Reading the interface of an acylphosphatase minibinder

The starting design is an 83-residue minibinder that sets its first helix and first two strands against acylphosphatase, covering a loop and the beginning of the helix that follows it. All structures and binding outcomes here come from computational prediction, and none has been measured in an experiment.

Target sequence: MLPKHYRSQRVCRSVCERVAACQAFRSTMSSEDLMSVDYEVYGRVQGVFFRKYTQAEGKRLGLVGWVQNTDAGTVQGQLQGPSSKVKEMQEWLQSTGSPQSKIMKAEFKNEKKIQSLDHSTFKIVRP

Starting design: MSEELKRLDRYLNYAIKILKAYGVEYELFDMDEDEEGKYYIKARVKKGTFEFYLYKNYLEYRTPSGKIIRVRYEEVERGTFIQ

This is the structural model for those sequences.
Amino acid sequence: MLPKHYRSQRVCRSVCERVAACQAFRSTMSSEDLMSVDYEVYGRVQGVFFRKYTQAEGKRLGLVGWVQNTDAGTVQGQLQGPSSKVKEMQEWLQSTGSPQSKIMKAEFKNEKKIQSLDHSTFKIVRP
Amino acid sequence: MSEELKRLDRYLNYAIKILKAYGVEYELFDMDEDEEGKYYIKARVKKGTFEFYLYKNYLEYRTPSGKIIRVRYEEVERGTFIQ
């Protein structure tokens, strides 16, 4: 139980509890906000290793989220992380992709600032 | 580039090298990892399809005529894989 007069210091308790909180704060204490965005990529994007390259690029940028093929022939998913890295990933999804892909367009939805990450890694989701 | 992506790039290069050795016009149209983690690459050509199945130290491929050939990656690199 925290002392009532430790209002500004209330979360400073045991080392274990503070380490977990500090790790979360260090994650959000980068020079920028954490962002979340959903995406869908259109074009020749299935059967070209697109999900593997998306996962690898997301991990390289320190992002978390997921990527999945759709029945409509597109690739969809979610990106979360520092705003500048999300923007880099969005550009990659719009113009680069996997070596054998041909991207027609990428659409982004639900772009929002978040307080914490909803994922622990960047996963490929299978139907 | 991660080790996984370097491996995928090598797989693509091996398949392409074999296709070039056959001297055919080709289009890569399907390449992915199956549910068991096995990588495959498929190429459309005039007479049908080449199918490549990529393993750790070798690949197997099926020609449009249905012939199945196994080649070690070192043989692909040396150019000694077509008889």

On the binder's first helix, Leu5 rests against target Tyr53 and Ala56, Leu8 against target Phe49 and Lys52, and Leu12 against that same Phe49, which binder Tyr39 also reaches from the second strand. On the first strand, binder Met31 makes main-chain hydrogen bonds with the target loop Gly47, Val48 and Phe49, and lies against target Val48, Phe49 and Gln100. Binder Glu4 and Glu33 form salt bridges with target Lys52, and binder Asp32 forms one with target Arg51. Each mutant is built from the best design so far, called the parent, and compared with it.

1. With E33V/Y39W in place, the binder is predicted to fall far short of the parent. In the parent, Glu33 pairs with target Lys52 and Tyr39 leans on target Phe49. The mutant cannot be placed reliably, so its contacts are unknown. Losing the charge or enlarging the ring could each be responsible, and neither edit is kept.

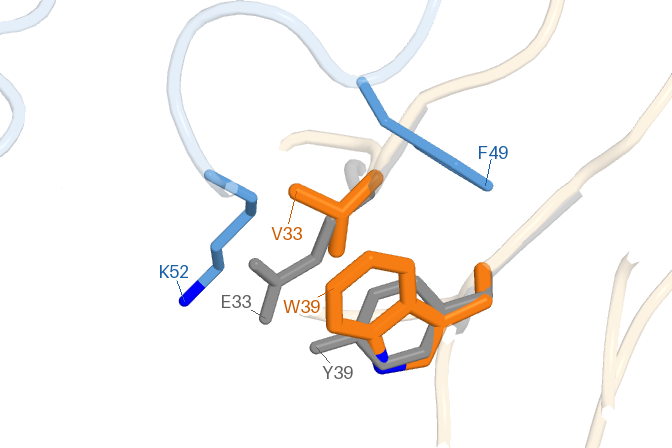
The E33V/Y39W edits beside target Phe49 and Lys52, with old side chains in gray, new ones in orange and target residues in blue. Each close-up shows one of several predicted models, with close polar atoms joined by dashes; the text goes by what most predictions agree on, which may be fewer bonds.

2. For the binder carrying L8F, the modelled association with the target is disfavored relative to the parent. Leu8 sits on the first helix against target Phe49 and Lys52. A rigid aromatic ring may fit there less easily than leucine, though the mutant gives no dependable pose in which to check this. Leu8 stays.

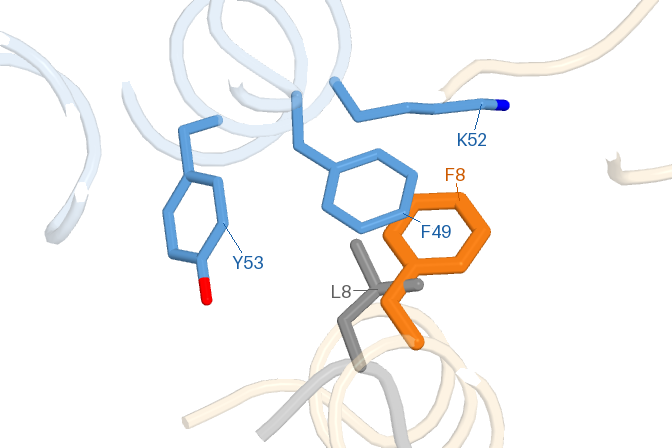
The L8F edit with target Phe49, Lys52 and Tyr53.

3. Once D30R is introduced, binding is expected to decrease relative to the parent. Asp30, on the first strand, only grazes target Gly47, and the mutant's placement is uncertain, so the contacts do not explain the result. One possibility is that swapping a negative charge for a positive one is unwelcome near the target's basic side chains. The edit is dropped.

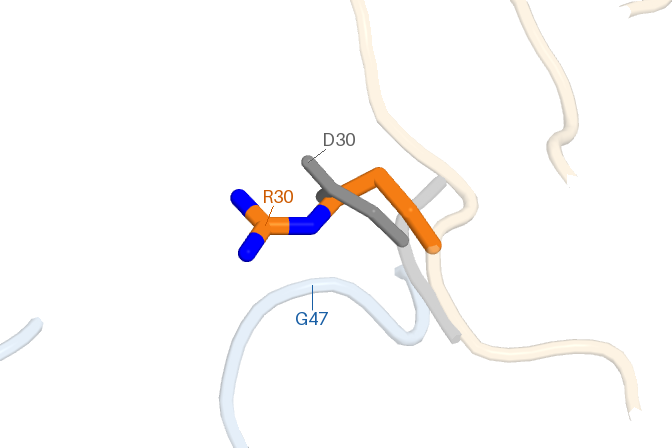
The D30R edit beside target Gly47.

4. E27V/L28M yields a looser predicted binder than the parent. Both positions are on the first strand, where Glu27 brushes target Arg44 and the main chain of Leu28 hydrogen bonds to it. No trustworthy pose emerges for the mutant. Removing an acid near an arginine might matter, but this cannot be separated from the methionine edit, and the starting design remains the parent.

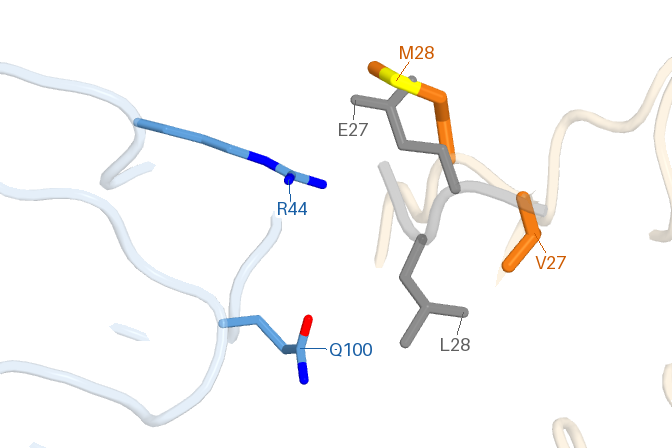
The E27V/L28M edits with target Arg44 and Gln100.

5. With L5I/M31D in place, the binder is predicted to outbind the parent by a wide margin. Ile5 keeps the helix's contacts with target Tyr53 and Ala56 and adds a main-chain hydrogen bond to that tyrosine. Where Met31 bonded to the target loop through its own backbone, Asp31 uses its side chain to bond to the backbone of target Gly47, Val48 and Phe49. It also engages target Arg51 through a salt bridge and a main-chain hydrogen bond. The pose shifts: binder Leu12 gains target Val48 and Gln100, and binder Ile16 also reaches that glutamine, while binder Leu28 lets go of target Arg44 and binder Glu4 stops packing against target Lys52. Backbone amides beside an arginine make a natural home for a carboxylate, which probably contributes, although this mutant alone cannot divide the credit. Both edits go forward.

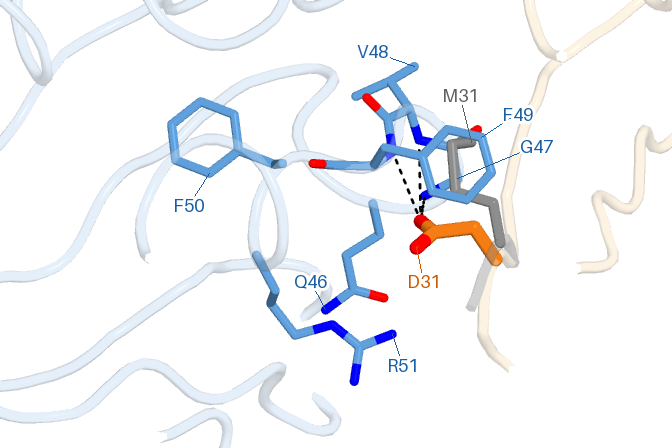
The M31D edit against target Gln46 through Arg51, with the old binder laid onto the new pose.

6. For the binder carrying D31E, the computed association is favored over the parent. Glu31 retains the salt bridge and main-chain hydrogen bond with target Arg51 and still lies against target Gly47 and Phe49, but the aspartate's bonds to the loop backbone are absent in this pose. Binder Ile5 picks up target Lys52. The extra methylene may let the charge reach its partner while the helix settles more comfortably. This mutant becomes the parent.

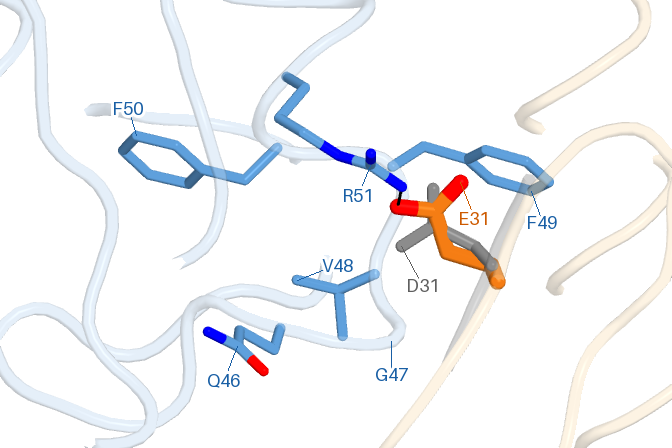
The D31E edit with target Gln46 through Arg51.

7. Once I5L is made, binding is expected to increase relative to the parent. The restored leucine touches the same target residues as isoleucine, Lys52, Tyr53 and Ala56, and keeps the main-chain hydrogen bond. Elsewhere, binder Asp32 comes to rest against target Arg126. The local contacts do not explain the gain, although leucine generally suits a helix better than beta-branched isoleucine. The reversal suggests that the edit at position 31 drove the gain in mutant 5. Leu5 is carried forward with Glu31, which in this new parent also hydrogen bonds to the backbone of target Phe49.

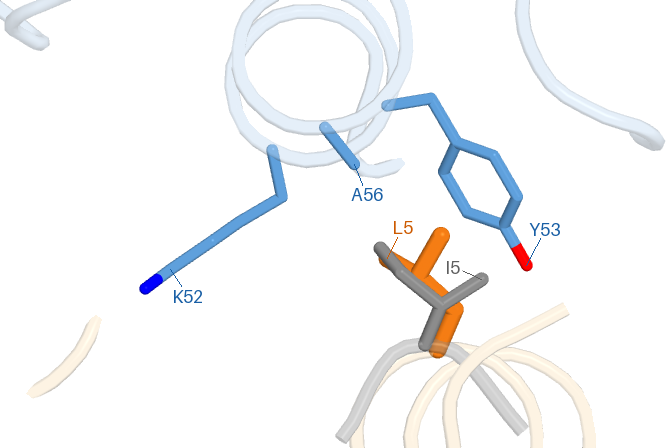
The I5L edit with target Lys52, Tyr53 and Ala56.

8. D32E, applied to this binder, yields a much looser predicted complex. From the first strand, Asp32 forms salt bridges with both target Arg51 and Arg126. Glu32 keeps only the bridge to the latter and no longer packs against it. Binder Glu31 also trades its bond to the backbone of target Phe49 for bonds to Gly47 and Val48, and binder Asp9 meets target Pro99. Since the charge is unchanged, the shorter acid seems to have the better reach for both arginines. Asp32 stays.

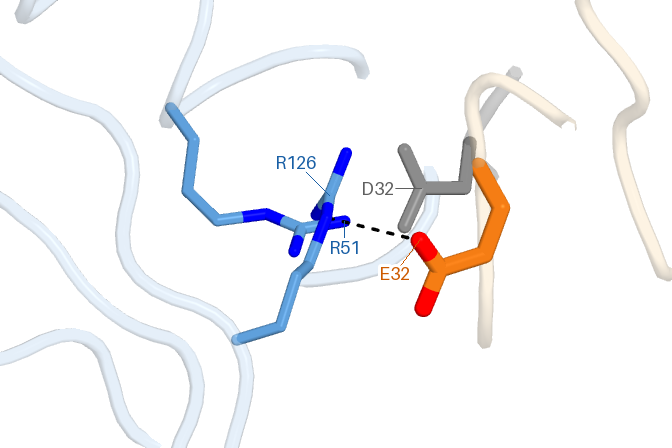
The D32E edit with target Arg51 and Arg126.

9. With E33K in place, the modelled binder underperforms the parent. Glu33, on the first strand, pairs with target Lys52, whereas Lys33 finds no lasting partner, and binder Tyr39 loses its contact with that target lysine too. The likely cost is an attraction replaced by like charges near each other. The edit is set aside.

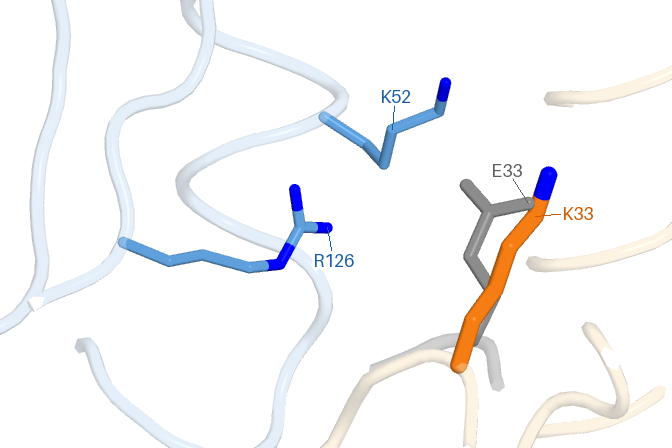
The E33K edit with target Lys52 and Arg126.

10. For the binder carrying L12F, the predicted association is strongly disfavored relative to the parent. Phe12 touches target Val48, Phe49 and Gln100, just as leucine does. The losses lie elsewhere: binder Met1 leaves target Tyr53, and binder Asn13 and Ile16 both lose target Gln100. The larger ring may prop the helix away from the surface, so Leu12 is retained.

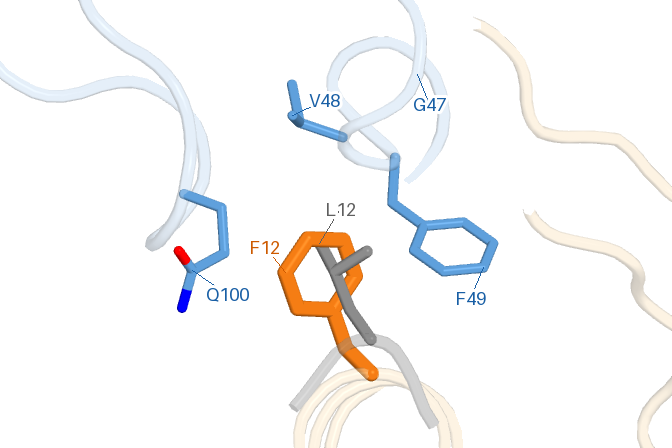
The L12F edit with target Gly47, Val48, Phe49 and Gln100.

11. Once E4D/D32F is introduced, binding is expected to drop sharply relative to the parent. On the helix, the shorter Asp4 loses the salt bridge that Glu4 makes with target Lys52. On the strand, Phe32 still lies against target Arg126 but cannot pair by charge with it or with target Arg51. A new bridge from binder Asp30 to target Arg51 and a contact between binder Asp9 and target Pro99 apparently do not compensate. Either edit could account for much of the loss, and neither is kept.

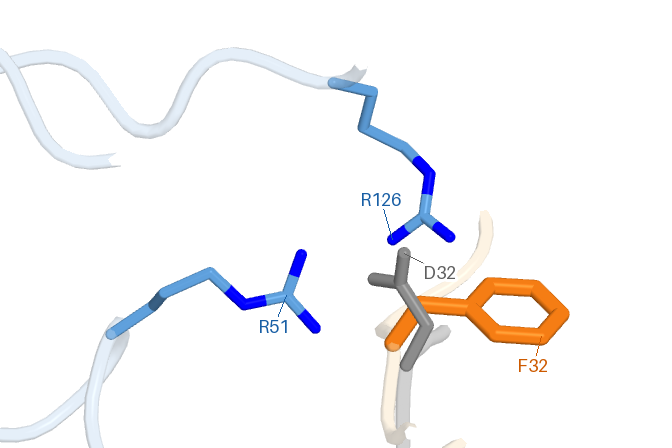
The D32F edit with target Arg51 and Arg126.

12. E31N yields a far looser binder in the prediction. Asn31 hydrogen bonds to the backbone of target Gly47 and Phe49 and keeps the main-chain bond to target Arg51, but its neutral amide cannot form the salt bridge. Binder Leu5 also loses target Lys52. This suggests that hydrogen bonding to the loop cannot stand in for the negative charge. Glu31 stays.

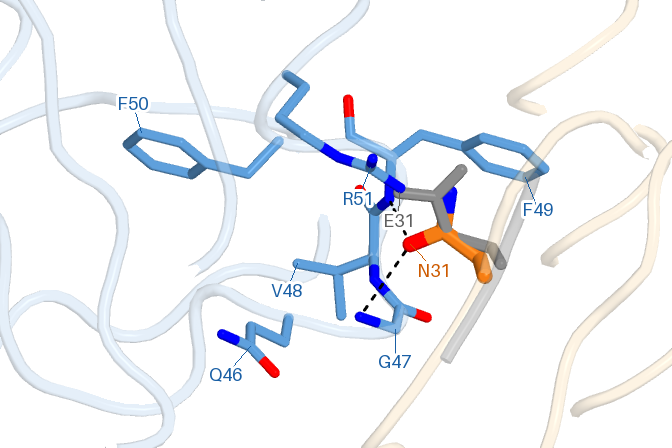
The E31N edit with target Gln46 through Arg51.

13. With L12V/F29L in place, the binder is computed to perform far below the parent. Val12 still meets target Val48, Phe49 and Gln100, and strand position 29 only skims target Gln46 and Gly47 with either side chain. Binder Leu5 loses target Lys52 and binder Ile16 loses target Gln100, while binder Asp9, Asp30 and Glu31 gain interactions with target Pro99, Arg51 and Gly47, respectively. Valine may seat the helix less well, or Phe29 may support the binder's own fold. The two effects are not separated, and both edits are dropped.

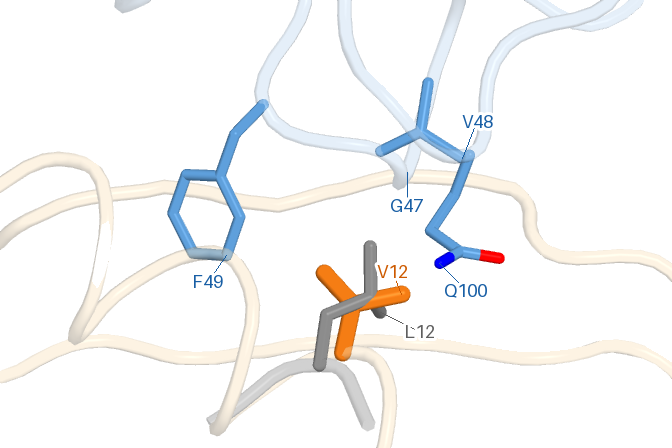
The L12V edit with target Gly47, Val48, Phe49 and Gln100.

14. For the binder carrying L8F, now alongside Glu31, the predicted association is disfavored relative to the parent. This time a pose is available: Phe8 keeps leucine's contacts with target Phe49 and Lys52, while binder Asn13 loses its hydrogen bond to target Gln100. The ring gains no new partner and may nudge the helix. The outcome agrees with mutant 2, and Leu8 remains.

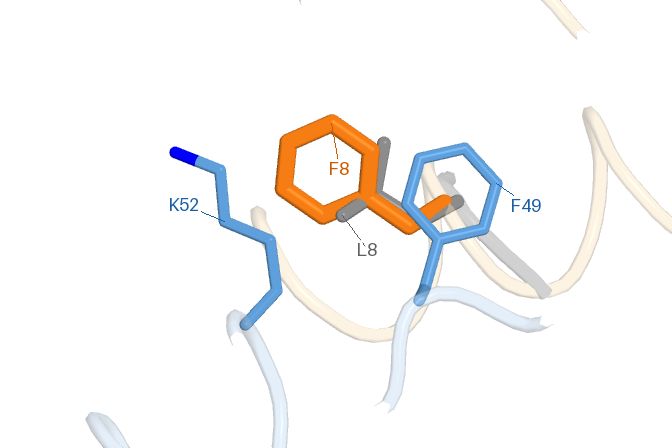
The L8F edit with target Phe49 and Lys52.

15. Once E31D is made, binding is expected to decrease relative to the parent. Aspartate keeps the interactions with target Arg51 and bonds to the backbone of target Gly47 and Val48 as well as Phe49. As in mutant 6, the richer hydrogen bonding belongs to the less favored design, perhaps because glutamate gives better spacing. The penalty is milder than for asparagine, consistent with charge mattering more than length. Glu31 is retained.

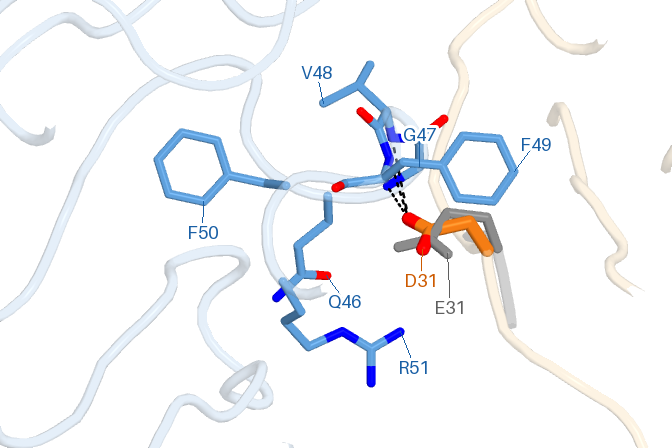
The E31D edit with target Gln46 through Arg51.

16. L28F yields a binder predicted to be about equivalent to the parent. Either side chain lies against target Gly47 and Val48 from the first strand. Binder Met1 loses target Tyr53 and binder Asn13 loses target Gln100 at no evident net cost, so those contacts alone probably do not explain mutants 10 and 14. The site seems to tolerate a ring without rewarding it, and the parent is unchanged.

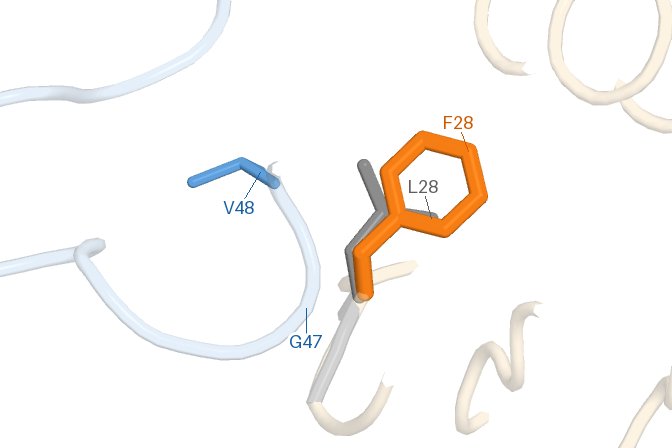
The L28F edit with target Gly47 and Val48.

17. With E31I in place, the binder is predicted to underperform the parent severely. Isoleucine can supply neither glutamate's salt bridge to target Arg51 nor its side-chain hydrogen bond to the backbone of target Phe49. The mutant has no reliable placement, so this explanation is an inference, but it fits the poorer results with methionine and asparagine. The edit is discarded.

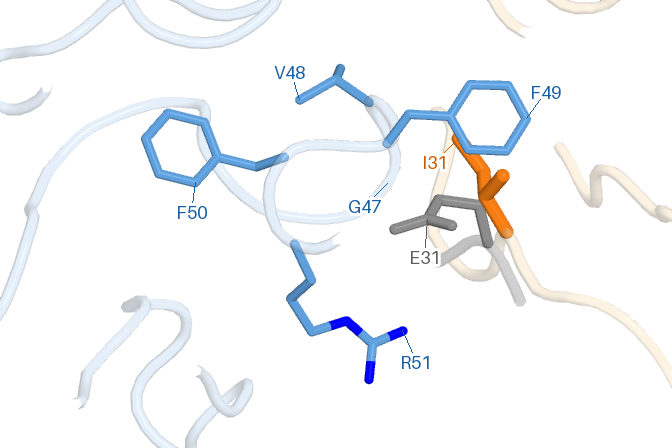
The E31I edit with target Gly47 through Arg51.

18. For the binder carrying D32Y/Y39H, the modelled association is heavily disfavored relative to the parent. Tyr32 rests against target Arg126 but gives up the aspartate's salt bridges, and His39 hardly reaches target Phe49 and Lys52, against which Tyr39 sits. Binder Asp9 and Asp30 again pick up target Pro99 and Arg51, respectively. Charge pairing and packing are lost together, so the blame cannot be assigned, and neither edit is kept.

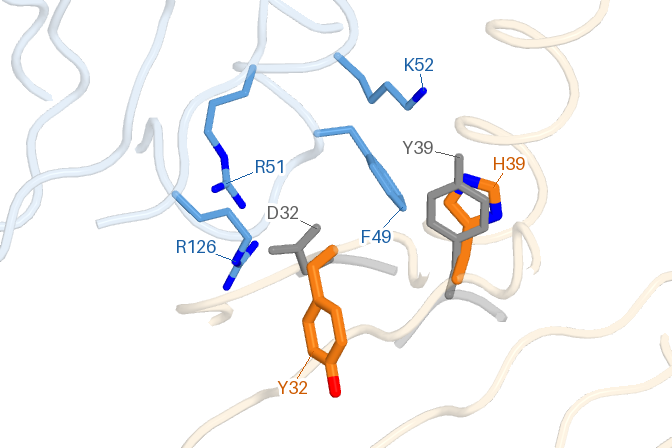
The D32Y/Y39H edits with target Phe49, Arg51, Lys52 and Arg126.

The best design overall is mutant 7: MSEELKRLDRYLNYAIKILKAYGVEYELFDEDEDEEGKYYIKARVKKGTFEFYLYKNYLEYRTPSGKIIRVRYEEVERGTFIQ

Because position 5 returns to leucine, this design differs from the start only by M31E. That single edit gives much stronger predicted binding, with a confidently modelled interface.

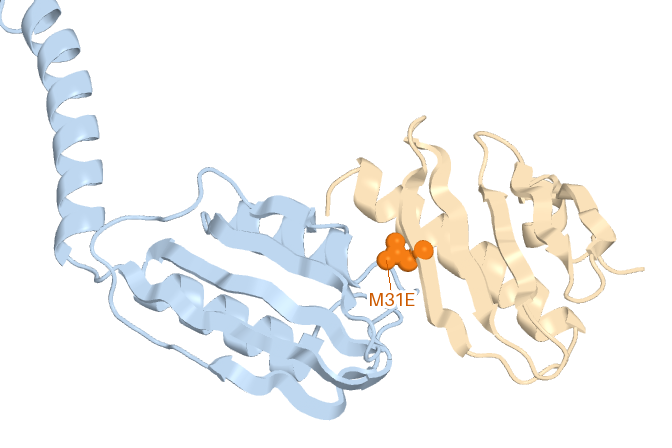
The whole final complex, with the target in pale blue, the binder in pale orange and the M31E side chain as orange spheres.

For this target, the predictions favor above all an acid at binder position 31, facing target Arg51 and the loop from Gly47 to Phe49. Glutamate does best, aspartate comes next, and the neutral residues tried fall far behind. They also favor acids around it: the short Asp32 for target Arg51 and Arg126, and Glu33 for target Lys52. Binder Glu4 pairs with that lysine too, though its contribution is never isolated.

For packing, the predictions favor leucines at binder positions 5, 8 and 12, covering target Val48, Phe49, Lys52, Tyr53 and Ala56. Binder Tyr39 is reasonable to keep against target Phe49, although it is only changed in double mutants, and position 28 accepts leucine or phenylalanine. The changes they discourage are phenylalanine at 8 or 12, a longer acid at 32, a positive charge at 30 or 33, and loss of the negative charge at 31.